# Designing a minibinder against an antitermination regulator

The target is an antitermination regulator from Eubacteriales, possibly just one domain of it. Its site combines β-strands, neighbouring loops and a largely hydrophobic helical face.

Target sequence: MLPEAVYSPVLFVTNISAAKRAKTQRHFDFIIVNSPLTDGFGTEFAIDCAEAKNTVVLQLVKAELYDEIYSKASPCGVFTLPKPMSKQSMINALHWMITAKAKLERLESKAVSIEDKMQEIRLVNKAKWLLIDKEKMPEPDAHRYIEKEAMNRCVPKRTVAEEIIKKYSH

Starting binder, 76 residues: MRIIRELSREDMARLLKAYLRFLARENGIEDDEELADAIDEMAYLFAGNRIIFLSGDIEEDEEFRRVYEEVERARQ

In silico complex, binder last:
Amino acid sequence: MLPEAVYSPVLFVTNISAAKRAKTQRHFDFIIVNSPLTDGFGTEFAIDCAEAKNTVVLQLVKAELYDEIYSKASPCGVFTLPKPMSKQSMINALHWMITAKAKLERLESKAVSIEDKMQEIRLVNKAKWLLIDKEKMPEPDAHRYIEKEAMNRCVPKRTVAEEIIKKYSH
Amino acid sequence: MRIIRELSREDMARLLKAYLRFLARENGIEDDEELADAIDEMAYLFAGNRIIFLSGDIEEDEEFRRVYEEVERARQ
Repeated sequence: MLPEAVYSPVLFVTNISAAKRAKTQRHFDFIIVNSPLTDGFGTEFAIDCAEAKNTVVLQLVKAELYDEIYSKASPCGVFTLPKPMSKQSMINALHWMITAKAKLERLESKAVSIEDKMQEIRLVNKAKWLLIDKEKMPEPDAHRYIEKEAMNRCVPKRTVAEEIIKKYSH
Repeated sequence: MRIIRELSREDMARLLKAYLRFLARENGIEDDEELADAIDEMAYLFAGNRIIFLSGDIEEDEEFRRVYEEVERARQ
């Protein structure tokens, strides 16, 4: 049977230790820390959570501690909200968390696209060197060959490069 | 520690609504139609995400406990 944390989309826990155990088992999109807890105030935990990719963290703290906690946690990417909160503050904070999550997801998607482009460059360069080494092709000709083949076949240069690499791999 | 296994989007929304009403009560927020509408919207927007709610006193809330137990019973 798989661990319960792997299957559960939402956890309601009363202490930091339980939250830490759950976090080691899977990624969470949102973490709301209603400070204080039975085993600590929660600020260090909130800061640690905010370092994870695509995790949005909100910490609720007593108003008399808000300025102190905000100055410590906010630069680390933790939303903070004083208690007691107004209806508007609660609603606004929840909306901001959704917006922040959407923004983080867009940035991650863009980074993956850049990584894919860099991989293509590496593959094309490897293919060029194989053409130079195995076919005794001058570098400008190896470059043009890959570009022209990709254009003529209406495929990405990556596809042509992968075929060349496969052809000359032993 | 309370762990809720795989949930339908509807059951997750029920639990989220119960938690948000608990939060409103703990902060003295009046339970009116505007709050109820906002909670419904927020529960639906958050449904489908993986979330940890860390609250020391959530198990003392009668409404939340009731909803939690209903959802757990239905899954078994």

Every structure and effect described here comes from computational prediction, not measurement. Each mutant is built on and compared with the baseline, the best design so far.

## R5→K and L35→K

Do R5→K and L35→K compromise predicted binding? Yes, it weakens. Binder position 5 only grazes the target with either residue. K35 keeps leucine's contact with target K87 and adds Q88 and I91, but may bring like charges too close. Binder N27 also loses its hydrogen bond to target M85. The baseline stays.

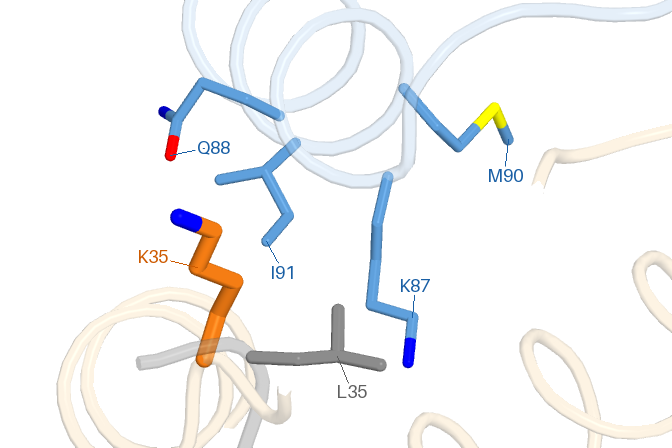
L35→K beside target K87, Q88, M90 and I91, with the old side chain gray, the new one orange and target residues blue. Only one of the repeated predictions is pictured each time, with dashes for its possible hydrogen bonds; the text follows the consensus of the predictions, so the two can differ.

## E6→Q and F64→I

Is the E6→Q, F64→I mutant expected to bind better or worse? Neither; it is about the same. Binder Q6 gives up glutamate's contact with target Y7, while I64 covers target F12 as phenylalanine does. An aromatic ring seems dispensable at 64. Neither substitution is kept.

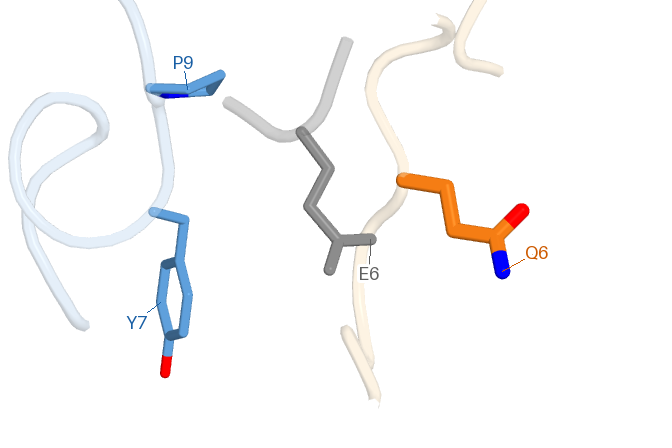
E6→Q near target Y7 and P9.

## F46→A and F64→W

Before F46→A and F64→W go on an order sheet, do they hurt predicted binding? Yes, it suffers. Binder F46, in the second helix, rests against target F30, L94 and I98; alanine only brushes I98. W64 still meets target F12, so the vacated hydrophobic patch is the likelier cause. The baseline holds.

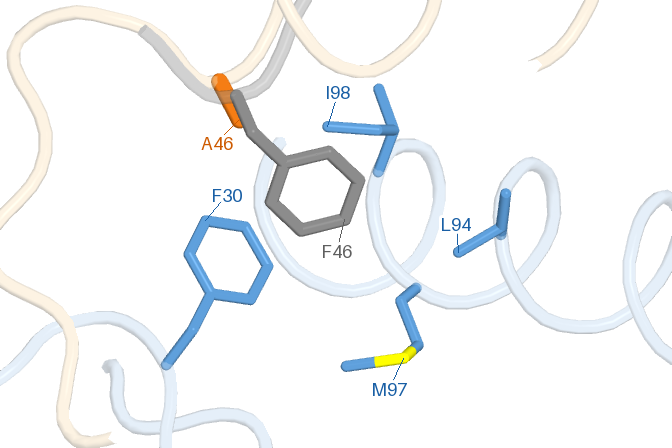
F46→A among target F30, L94, M97 and I98.

## M42→L and I58→V

Hypothetically, would M42→L and I58→V make predicted binding worse or better? Better. Binder L42, in the second helix, retains methionine's contacts with target L94 and H95. In a loop, V58 drops isoleucine's faint contact with target F12 and T14. The contacts do not explain the gain, though leucine's lower flexibility could help. Both substitutions enter the baseline.

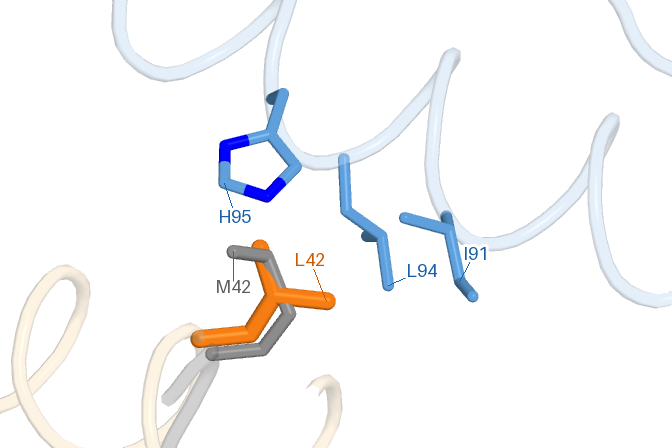
M42→L against target I91, L94 and H95.

## N49→D, L54→P and Y68→F

Do N49→D, L54→P and Y68→F compromise modelled binding? Yes, severely, and the pose shifts. Binder L54 bonds through its backbone to target I32 and N34 and fills a pocket including V13, I16, A19, L37 and F45. Proline, lacking an amide hydrogen, loses those bonds and the pocket, probably the main damage. D49 gains a salt bridge to target K101 but lies near acidic D29 and E105; F68 newly touches target F12. None is kept.

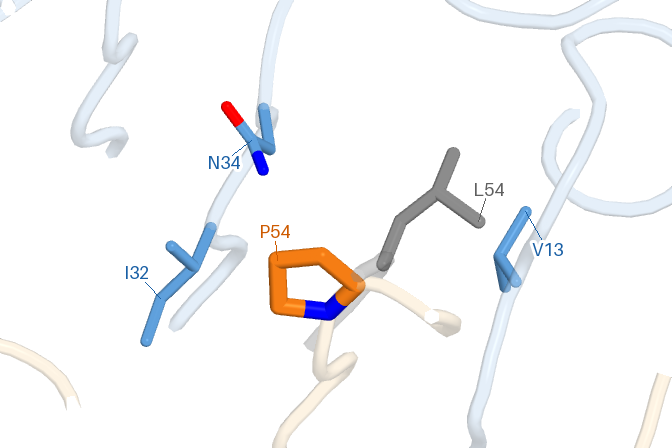
L54→P near target V13, I32 and N34, with the old binder laid onto the new pose.

## I4→L, I51→P and F53→L

For someone deciding on an order, is the I4→L, I51→P, F53→L mutant predicted to bind better or worse? Worse. In the binder's strand, P51 loses isoleucine's backbone bond to target P9, and L53 loses contact with target V10 while keeping F12 and I32. Loop residue L4 gains backbone pairing with target V10. Proline may distort the strand, but no substitution is isolated. The baseline stays.

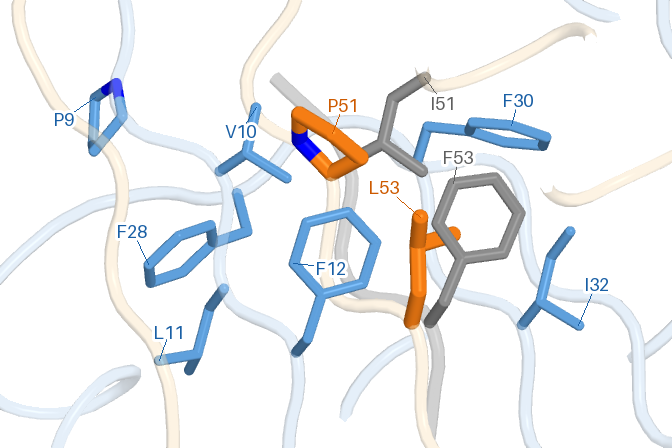
F53→L and I51→P beside target P9, V10, L11, F12, F28, F30 and I32.

## E6→D, E72→D and R75→P

Before ordering E6→D, E72→D and R75→P, should we expect binding to suffer? No, they are essentially neutral. Binder D6 loses glutamate's contact with target P9, and positions 72 and 75, in the last helix, have no steady target contact before or after. All seem peripheral, and none is retained.

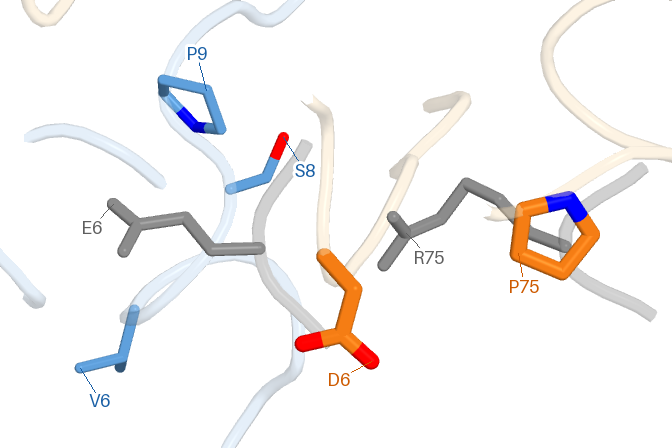
E6→D and R75→P, shown with target V6, S8 and P9.

## L20→F, F53→L and G56→A

Would L20→F, F53→L and G56→A make the binder worse or better in prediction? Better. Binder F20 puts a larger hydrophobic group against leucine's partners, target M90 and L94. L53 again gives up target V10 but preserves strand pairing, and A56 rests on target L37, which glycine hardly reaches. Binder L42 and F46 also gain target I91 and M97, respectively. Fuller hydrophobic packing may explain the improvement, but the credit cannot be divided. All three join the baseline.

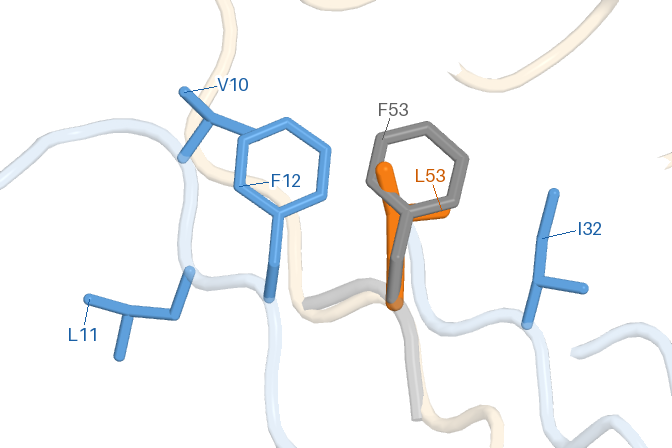
F53→L beside target V10, L11, F12 and I32.

## E26→R and L53→A

Do E26→R and L53→A compromise predicted binding? No, it is intact. Binder R26 loses glutamate's hydrogen bond to target N34. A53 no longer reaches target I32 but keeps F12 and its backbone bonds to L11 and V13, suggesting that bulk matters little here. The baseline is unchanged.

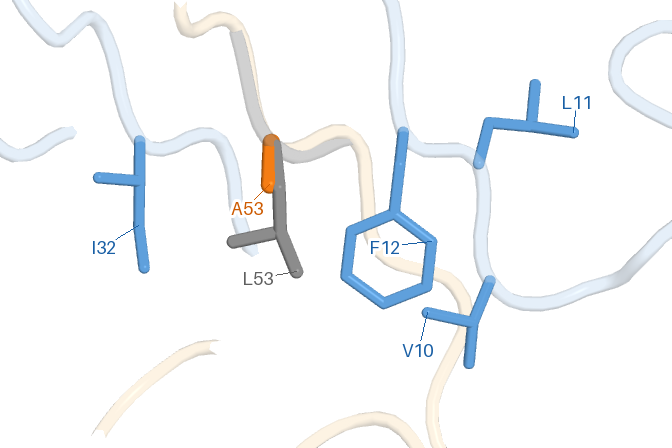
L53→A beside target V10, L11, F12 and I32.

## L23→I, L53→V and A56→S

Is the L23→I, L53→V, A56→S mutant expected to bind better or worse? Neither, it is about level. Binder I23 keeps target M90 but loses L60, and strand-friendly V53 matches leucine's contacts. S56 trades packing on target L37 for a hydrogen bond to the P36 backbone. None carries forward.

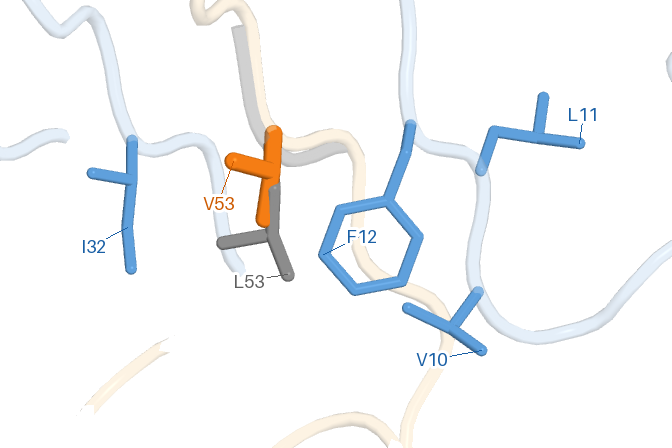
L53→V beside target V10, L11, F12 and I32.

## N27→Q and R75→S

Before N27→Q and R75→S are ordered, do they hurt modelled binding? No, they make little difference. Ending the binder's first helix, the longer Q27 touches target K83 instead of P84 and preserves the hydrogen bond to the M85 backbone, so either amide seems adequate. Binder position 75 remains off the interface. The baseline stays.

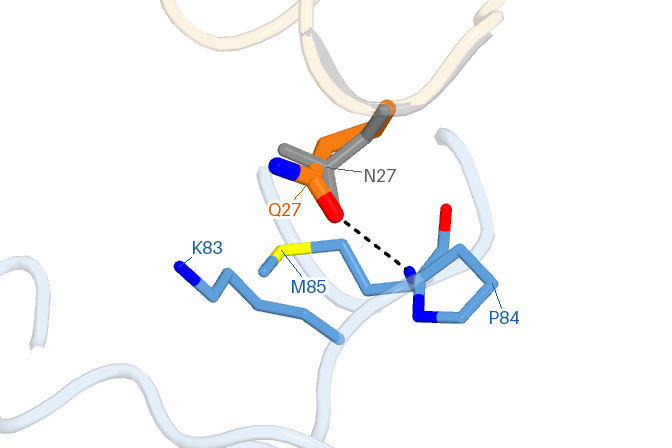
N27→Q near target K83, P84 and M85.

## N27→Q and R50→W

Hypothetically, would N27→Q with R50→W worsen or improve predicted binding? Neither. Binder Q27 behaves as before. W50 removes a positive charge near target R26, adds contacts with V6, S8 and P9, and keeps backbone pairing with D29 and F30. Why these apparent advantages bring no gain is unclear. Neither is adopted.

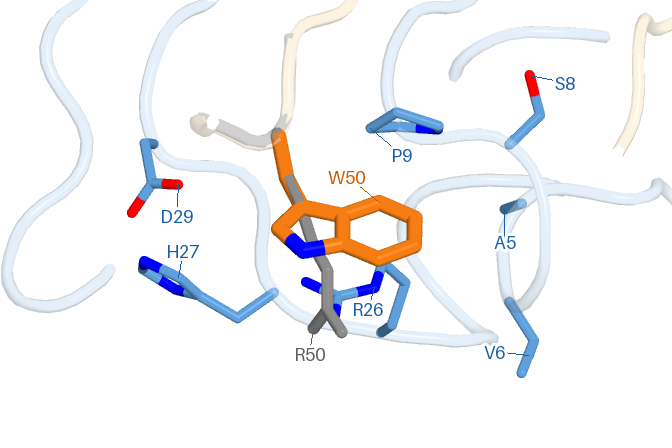
R50→W among target A5, V6, S8, P9, R26, H27 and D29.

## M12→A and L53→P

Do M12→A and L53→P compromise predicted binding? No, it holds. In the binder's first helix, A12 loses target P9 and scarcely reaches V10, though binder L16 now meets V10 and F12. P53 loses the backbone bond to target L11 and contact with I32, but still pairs with V13 and touches F12. The remaining strand pairing may be enough. The baseline stays.

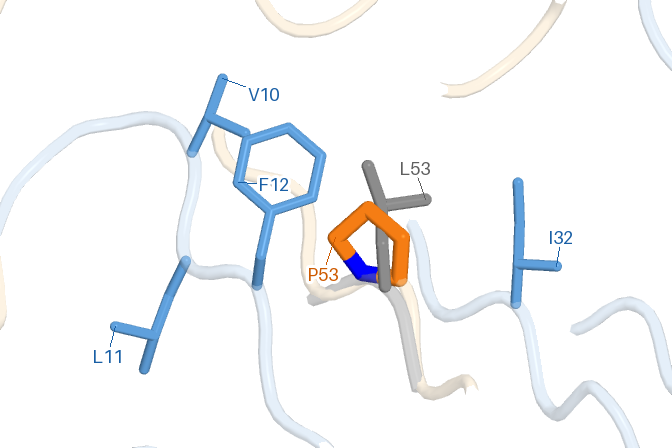
L53→P beside target V10, L11, F12 and I32.

## L54→V and S55→T

As a candidate for ordering, is the L54→V, S55→T mutant predicted to bind better or worse? About the same. Binder V54 loses target I16 and F45 and gains V33, keeping V13, A19, L37 and its backbone bonds. T55 still pairs with target V13 but packs against N34 instead of hydrogen bonding to it. A smaller hydrophobic residue apparently suffices in the pocket. Neither is kept.

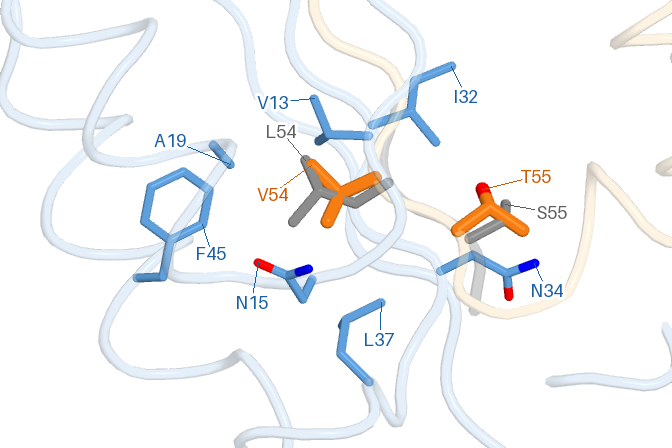
L54→V and S55→T among target V13, N15, A19, I32, N34, L37 and F45.

## F20→A and L54→R

Before ordering F20→A and L54→R, should we expect them to hurt binding? Yes, greatly. Binder A20 loses target L94 and barely reaches M90. R54 keeps leucine's contacts and adds a hydrogen bond to the target's N15 backbone, but brings charge into a hydrophobic pocket, and binder S55 loses its pairing with target V13. Lost packing, buried charge or both could be responsible. The baseline stays.

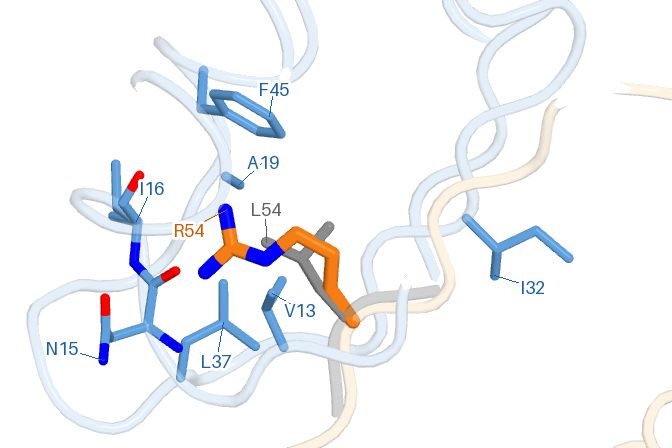
L54→R among target V13, N15, I16, A19, I32, L37 and F45.

## The resulting design

The best design carries L20→F, M42→L, F53→L, G56→A and I58→V. It is predicted to bind better than the starting binder, with a confidently modelled interface.

Final sequence: MRIIRELSREDMARLLKAYFRFLARENGIEDDEELADAIDELAYLFAGNRIILLSADVEEDEEFRRVYEEVERARQ

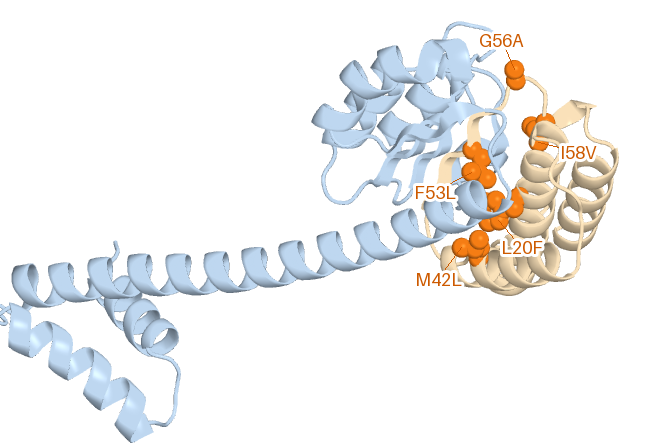
The final complex, with the target pale blue, the binder pale orange and side chains that differ from the start as orange spheres.

## What this target wants

The predictions favor a binder strand at positions 50–55, paired with target P9–V13 on one side and D29–N34 on the other. Position 54 suits leucine or valine, whereas 53 accepts varied nonpolar residues, even proline.

They also favor substantial hydrophobic side chains, such as binder F20, L42 and F46, against target F30, M90, I91, L94 and I98. Around this core, an amide at binder 27 bonds to target M85, acidic binder D32 and E34 meet target K87, and a hydrophobic residue at 64 covers target F12.

The changes to avoid, each inferred from mutants with several substitutions, are proline or arginine at binder 54, proline at 51, alanine at 20 or 46, and lysine at 35.